Client: How does a binder grip a site where a bulky tryptophan sits beside a charged arginine and a pair of threonines? It has to suit greasy and polar groups at once. The target is a proteinase inhibitor I42 chagasin domain-containing protein from a Verrucomicrobiota bacterium.

Target sequence: MDCADPSRRLSNTCEDVAEYTFGVKDNGALVQVSRGAKVTIELNENPTTGYRWKISSIDEVFLLPEGDAFLSGDPKSPGAGGLRRFFFRAKGAGSTALTLINKRAWQSDDQAVGAFKLAIRILE

Starting minibinder, 76 residues: DLKIFLEILDNGGFNKEELIELLRRWFKDYLKAKGKNEEAERMEDAFEDFLKEVLKADSQEEIKKKLEAFMEFLEQ

Computed backbone of the complex, before any changes:
Amino acid sequence: MDCADPSRRLSNTCEDVAEYTFGVKDNGALVQVSRGAKVTIELNENPTTGYRWKISSIDEVFLLPEGDAFLSGDPKSPGAGGLRRFFFRAKGAGSTALTLINKRAWQSDDQAVGAFKLAIRILE
Amino acid sequence: DLKIFLEILDNGGFNKEELIELLRRWFKDYLKAKGKNEEAERMEDAFEDFLKEVLKADSQEEIKKKLEAFMEFLEQ
């Protein structure tokens, strides 16, 4: 069976779980994903400066956070930064929004140096 | 080592200015171990920013949370 749902993506196998990846180019966009999909947000980060991406606004009725991981851009140069990946599951059908901000953990949110916003339509 | 500051906060007896002075002395020694390099410069910038946030804080609980966050950054 082919994955006929237009919002679904082919993974390494054609299963009932679609996977989507969004990054800086999708900031401020409206995207469509299938219900039950895995959603990854990838953002540039240099944690040696103390600046880290964090979830600022999420509705867990629609999106379930499943953690984050950091991928160094140059393993031989730890201060060079890399890519922070946030993982979610599209749980509830409907429209929702996700906001992440880039700040130092001891600062207030209004001191964030960056923001990522994504409007998400989760299809039935 | 930074855990001693959490105990100082819990026990009381220090005002904010005394805490900041103790933190500066501790960080000066911490940077000596790092030497002069790009990492040390980034840590110095982060520390000065952390102290500014401590100065703005209105409660010991807020200061404790900020200190815990800074300690976590240093452990990375």

Consultant: All structures and binding outcomes here are computed predictions, with no experimental measurement behind them. The binder starts with its third and fourth helices against the target. Its Ala46, Phe50, Glu53, Lys66, Ala69, Phe70 and Phe73 surround target Trp106, while its Asp45 and Asp49 form salt bridges with target Arg104.

Client: Binder Arg42 touches and hydrogen-bonds to target Thr48. Does the R42N variant hold on more tightly?

Consultant: Seemingly not; its predicted grip loosens. Asn42 keeps both interactions and also touches target Thr49, so the contacts don't explain the drop. The starting design remains the incumbent, our best so far.

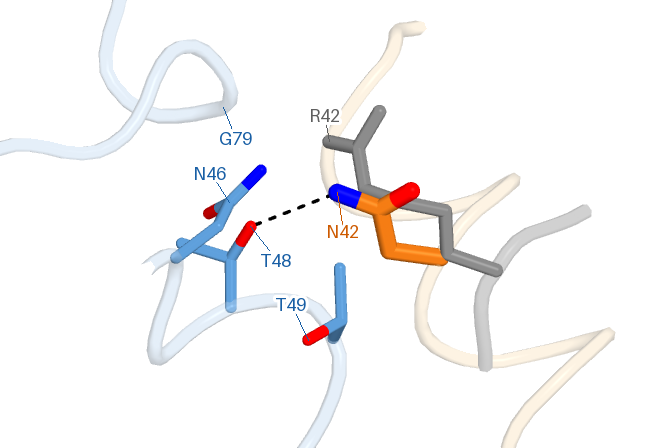
R42N near target Thr48, Thr49 and Gly79, with the old side chain gray, the new one orange and target residues blue. Dashes in these pictures mark polar contacts in a single prediction; some don't hold up in repeat predictions, and the text doesn't count them.

Client: Binder Ala46 rests on target Trp106, while Glu53 touches target Trp106 and Gln107 and hydrogen-bonds to Gln111. Is binding preserved, improved or reduced following A46G with E53D?

Consultant: Greatly reduced in the prediction, with no reliable placement of the binder. Glycine may loosen the helix and aspartate may lack reach, but their effects can't be separated.

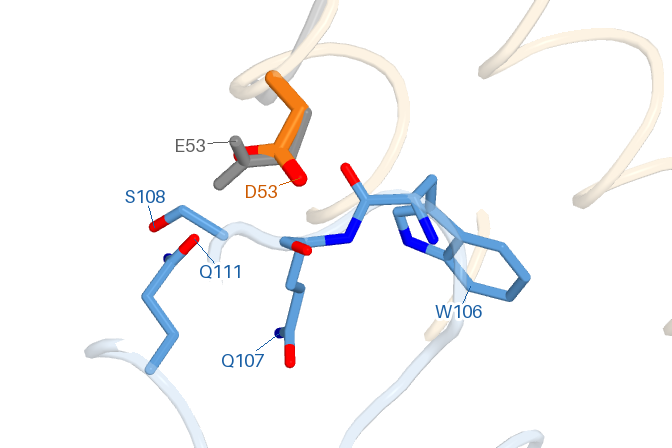
E53D overlaid on the incumbent's pose, near target Trp106, Gln107 and Gln111.

Client: Binder Phe73 spans target Thr48, Thr49, Gly50 and Trp106. Is F73H expected to enhance or reduce affinity?

Consultant: It is expected to reduce it sharply, and no dependable complex emerges. Histidine is smaller and more polar, so it probably fills this hydrophobic space poorly.

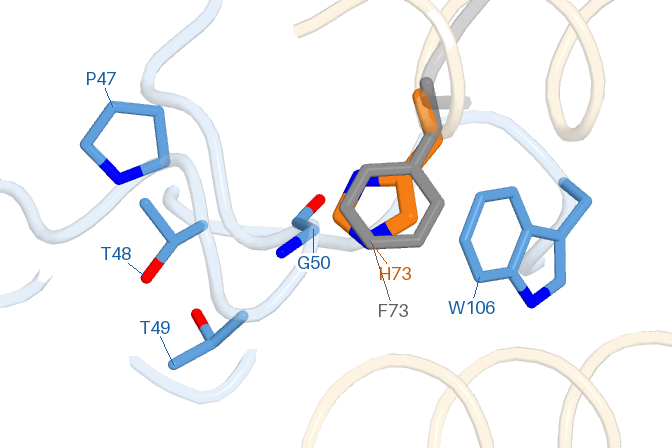
F73H overlaid on the incumbent's pose, near target Thr48, Thr49, Gly50 and Trp106.

Client: F73A removes that same ring, and I4E changes a first-helix residue with no steady target contact. Does this double variant bind more tightly or more loosely than the incumbent?

Consultant: Far more loosely, as modelled, with its position uncertain. Losing the ring plausibly leaves a cavity, though the glutamate could also disturb the binder's fold.

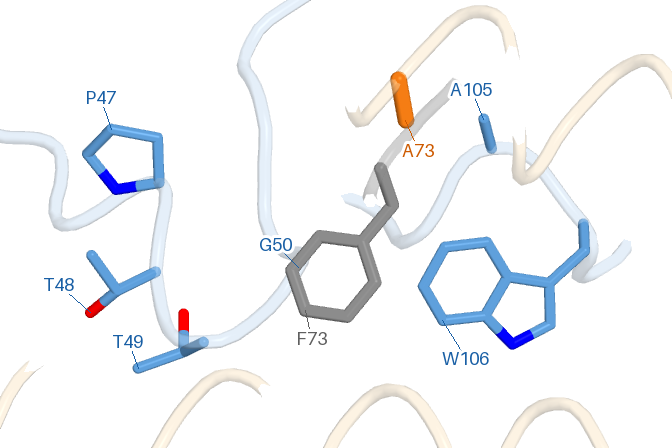
F73A near target Thr48, Thr49, Gly50 and Trp106.

Client: Binder Asp58 sits in a loop, without lasting target contact. Does D58K tighten the hold?

Consultant: Seemingly not; the predicted grip loosens greatly and no clear binding mode remains. Direct contacts don't explain this. Reversing the charge might unsettle the loop or the following helix.

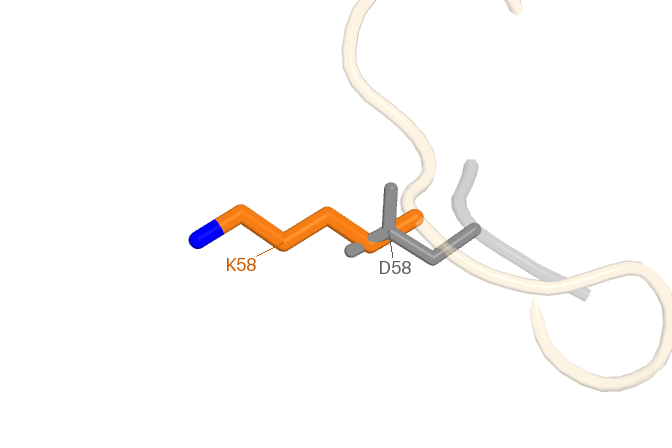
D58K, with no target residue close enough to draw.

Client: Is binding preserved, improved or reduced when A46D replaces the alanine against target Trp106?

Consultant: Predicted binding is much reduced, and the placement is unreliable. Pressing a carboxylate against the indole ring probably strips it of water without providing a charged partner.

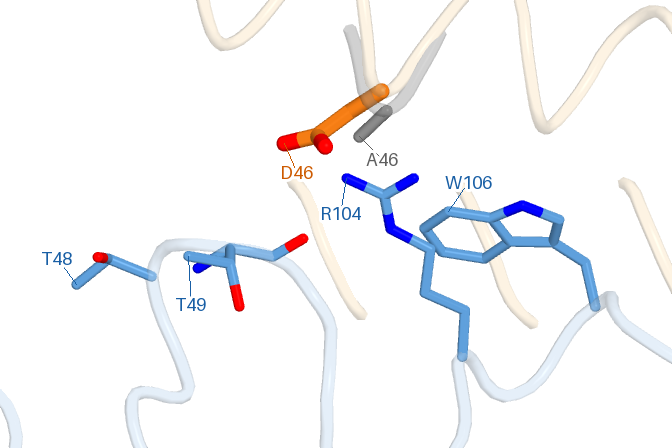
A46D overlaid on the incumbent's pose, near target Thr49, Arg104 and Trp106.

Client: F50Y and E53L change two neighbours of target Trp106, the latter also bonded to target Gln111. Should the pair enhance or reduce affinity?

Consultant: A large reduction is expected, with no trustworthy pose. Tyrosine may bury an unpaired hydroxyl, and leucine cannot make the glutamate's hydrogen bond. Neither is isolated as the cause.

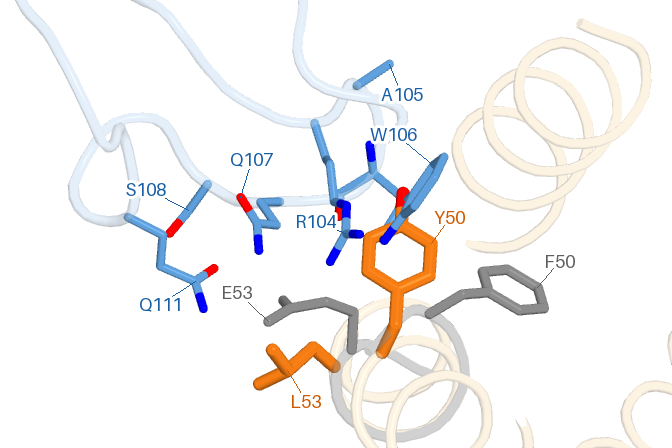
F50Y and E53L overlaid on the incumbent's pose, near target Trp106, Gln107 and Gln111.

Client: Binder Asp49 pairs with target Arg104 and hydrogen-bonds to target Trp106 and Gln107. Does D49N, together with F73H beside the target's threonines, bind more tightly or more loosely?

Consultant: Much more loosely, by prediction, and the arrangement is unresolved. Asparagine lacks the charge for a salt bridge, but F73H is already damaging alone, so the cost of D49N is unknown.

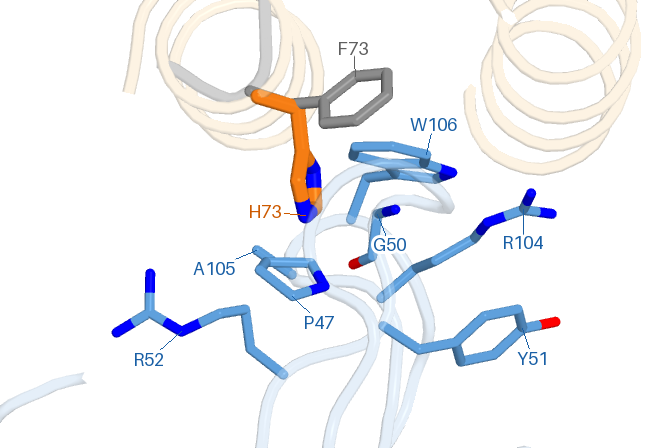
F73H overlaid on the incumbent's pose, near target Pro47, Gly50 and Trp106.

Client: E53N alone replaces the glutamate contacting target Trp106, Gln107 and Gln111. Does it hold on more tightly?

Consultant: Apparently not; the modelled grip loosens. The binder adopts a different pose, with Asn53 hydrogen-bonding to the backbone of target Asn27 and Gly28. Perhaps a short polar side chain supports the original arrangement less well.

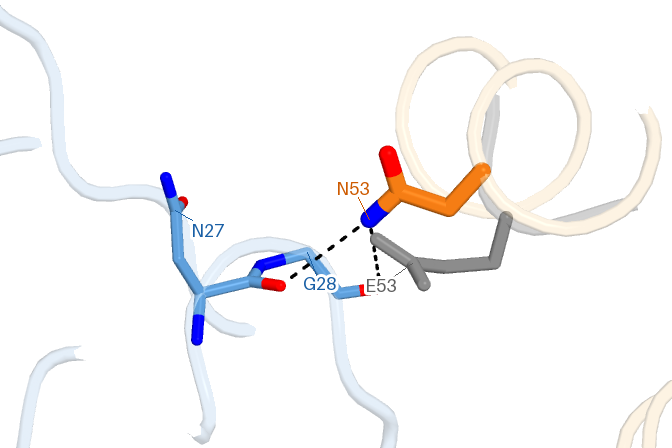
E53N near target Asn27 and Gly28, with the old binder overlaid on the new pose.

Client: Binder Arg42 bonds to target Thr48, and binder Lys66 lies along target Trp106, bonding to its backbone. What becomes of binding after R42D with K66Y?

Consultant: It is predicted to fall steeply. Asp42 touches target Thr48 and Thr49, and Tyr66 still meets target Trp106, but both hydrogen bonds disappear. That loss, or the shift toward negative charge, may be responsible.

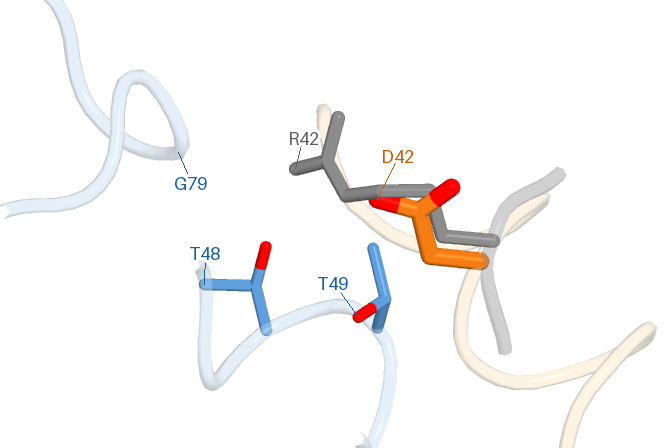
R42D near target Thr48, Thr49 and Gly79.

Client: Binder Ala46 and Phe50 both line the space around target Trp106. Is A46F with F50E expected to enhance or reduce affinity?

Consultant: It is expected to reduce it severely, leaving no credible pose. The pair plausibly crowds one side of the tryptophan while putting charge on another.

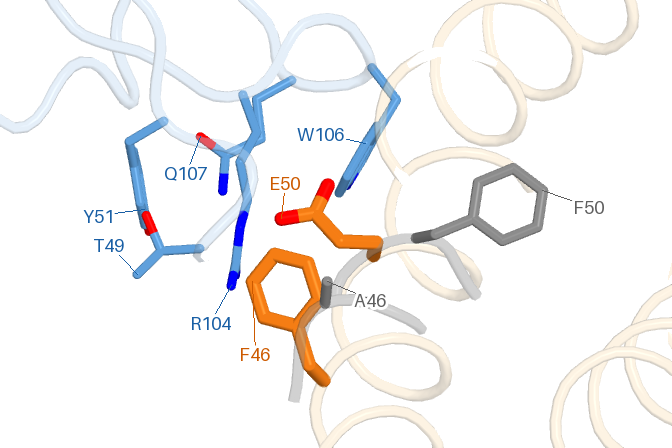
A46F and F50E overlaid on the incumbent's pose, near target Thr49, Arg104 and Trp106.

Client: Binder Glu39 has no steady target contact, whereas Glu53 meets target Trp106, Gln107 and Gln111. Does E39T with E53F bind more tightly or more loosely?

Consultant: More tightly in the prediction, making this the new incumbent. Thr39 touches target Thr48, and Phe53 lies against target Trp106. Binder Arg42 gains a hydrogen bond to the target's Gly79 backbone, binder Lys66 switches its backbone bond from target Trp106 to Ala105, and binder Ala69 loses touch with both. Added nonpolar contact may explain the gain, but neither mutation can take sole credit.

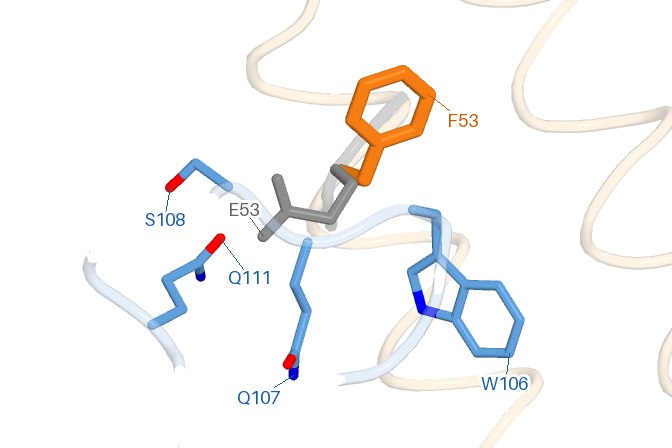
E53F near target Trp106, Gln107 and Gln111.

Client: On that incumbent, A46V enlarges the alanine facing target Trp106. Does it grip more tightly?

Consultant: Seemingly not; the computed grip is far looser. Val46 touches target Thr49, Gly50 and Trp106, but binder Phe73 loses contact with target Thr49. The branched side chain probably disrupts a close fit, so extra contacts need not help.

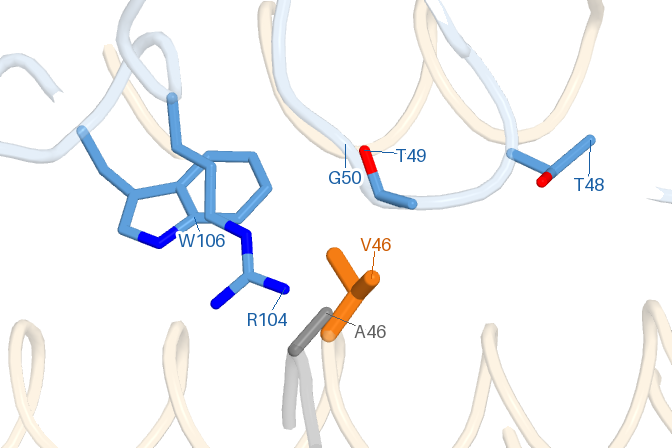
A46V near target Thr49, Gly50 and Trp106.

Client: D49N neutralizes a partner of target Arg104, and F73M replaces the ring beside target Gly50 and Trp106. Is binding preserved, improved or reduced?

Consultant: Heavily reduced, as predicted, with no settled placement. Flexible methionine may be a poor substitute for a flat ring, and the missing charge may add to the cost.

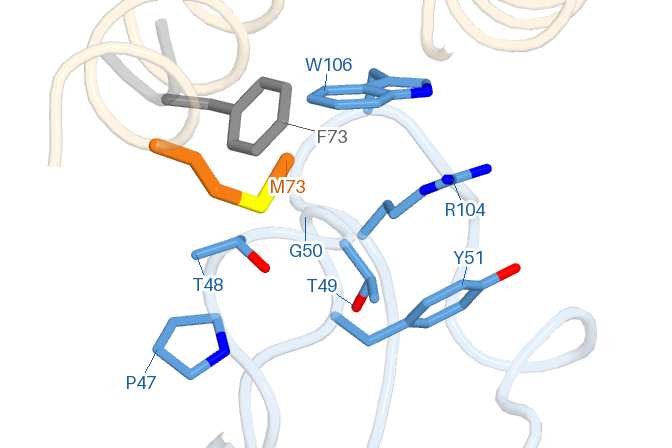
F73M overlaid on the incumbent's pose, near target Thr48, Gly50 and Trp106.

Client: Binder Arg42 now touches target Thr48, Thr49 and Gly79, bonding to Thr48 and the Gly79 backbone. Is R42N expected to enhance or reduce affinity here?

Consultant: It is expected to enhance it, and it joins the incumbent. Asn42 keeps the threonine contacts and the bond to target Thr48 while giving up Gly79. The same mutation hurts the starting design, so context matters. Having binder Thr39 a helical turn away might favor the shorter residue, though the contacts don't settle that.

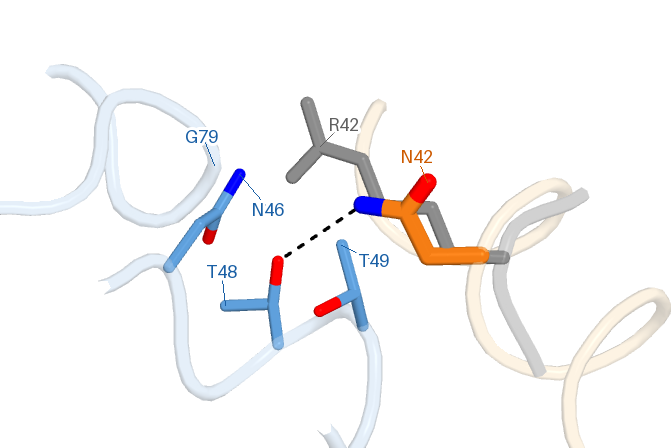
R42N near target Asn46, Thr48, Thr49 and Gly79.

Client: Binder Glu48 lacks steady target contact, while Lys66 touches target Trp106 and bonds to the Ala105 backbone. Does E48R with K66Y bind more tightly or more loosely?

Consultant: Far more loosely, as computed, with no reliable pose. Tyrosine probably forfeits the backbone bond, and the charge reversal may disturb the binder's third helix.

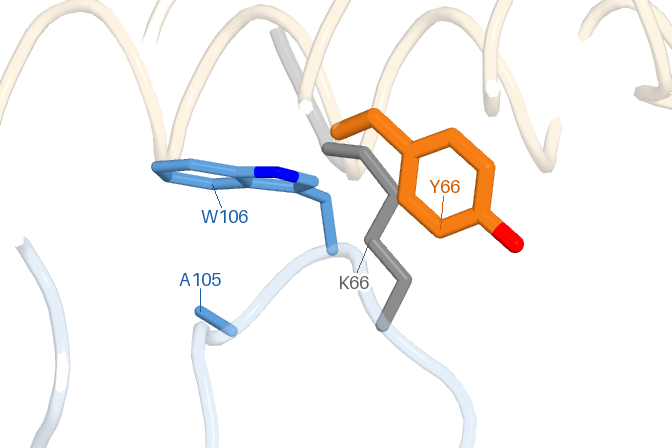
K66Y overlaid on the incumbent's pose, near target Ala105 and Trp106.

Client: Suppose K66Y replaces that lysine alongside L9I, at a first-helix position with no regular target contact. Is the hold tighter?

Consultant: Seemingly not; the predicted hold weakens. Ile9 stays off the interface, and Tyr66 touches target Trp106 without the backbone bond. Binder Phe53 gains contact with target Gln107 and Gln111, and binder Ala69 with target Ala105. The lost bond may outweigh these, though K66Y never appears alone.

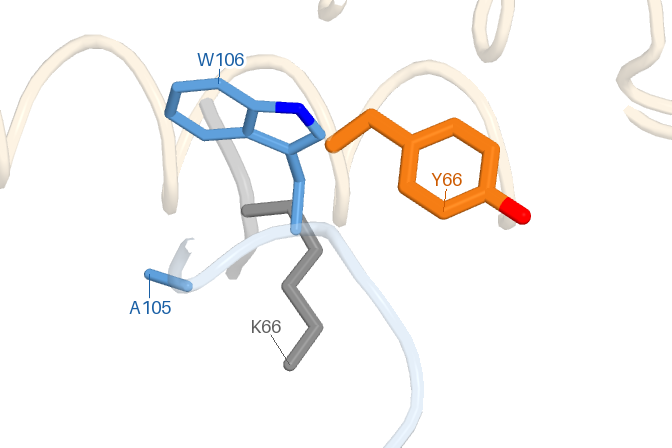
K66Y near target Ala105 and Trp106.

Client: Binder Leu67, in the fourth helix, makes no steady target contact. Is binding preserved, improved or reduced following L67F?

Consultant: Improved, according to the prediction, so the mutation is kept. Phe67 makes no steady target contact either, leaving the gain unexplained at the interface. It may pack within the binder and steady the neighbouring Lys66 and Phe70.

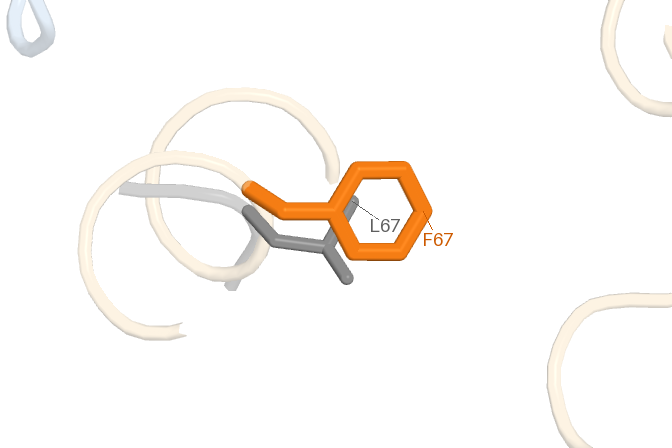
L67F, with no target residue close enough to draw.

Client: Binder Asp49 still pairs with target Arg104 and bonds to target Trp106 and Gln107. Should D49V enhance or reduce affinity?

Consultant: A steep reduction is expected, with no convincing complex. Valine can supply neither the salt bridge nor the side-chain hydrogen bonds, which suggests that this polar network matters.

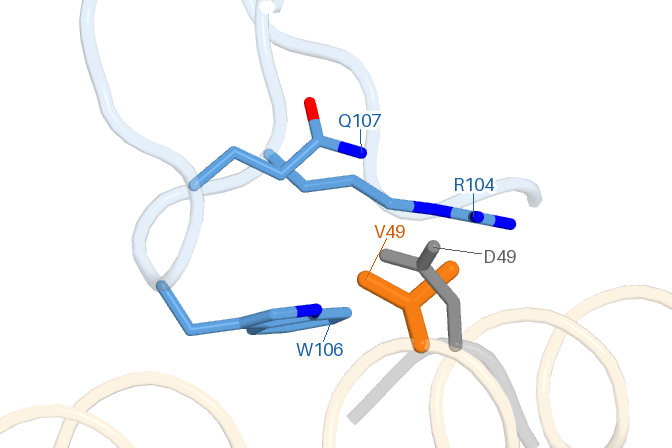
D49V overlaid on the incumbent's pose, near target Arg104, Trp106 and Gln107.

Client: Which design comes out best overall?

Consultant: The one carrying E39T, R42N, E53F and L67F. It is predicted to bind far better than the start, with a confidently modelled interface.

Final sequence: DLKIFLEILDNGGFNKEELIELLRRWFKDYLKAKGKNETAENMEDAFEDFLKFVLKADSQEEIKKKFEAFMEFLEQ

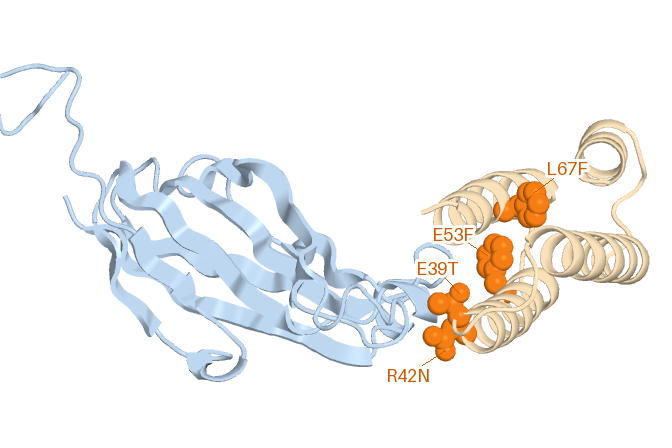
The final complex, with the target pale blue, the binder pale orange and side chains that differ from the start as orange spheres.

Client: What does this target want from a binder?

Consultant: The predictions favor a snug, nonpolar enclosure for target Trp106, built from binder Ala46, Phe50, Phe70 and Phe73. The evidence is most direct for a small alanine at 46 and a hydrophobic ring at 73. They also favor aspartate at binder position 49, joining Asp45 against target Arg104, and probably lysine at 66, which can both flank the tryptophan and bond to the target's backbone.

At the edge, they favor compact polar residues, binder Thr39 and Asn42, against target Thr48, although Asn42 helps only once E39T and E53F are present. Binder Glu38 and Gln76 add hydrogen bonds to target Ser77 and the Pro47 backbone, respectively. Binder Phe53 and Phe67 belong to the favored design, yet neither has a steady target contact in the final model.

The predictions argue against bulk or charge at binder position 46, a polar ring at 73 and a hydrophobic replacement at 49. They also caution against assuming that a charge away from the interface, such as binder Asp58, can be reversed freely.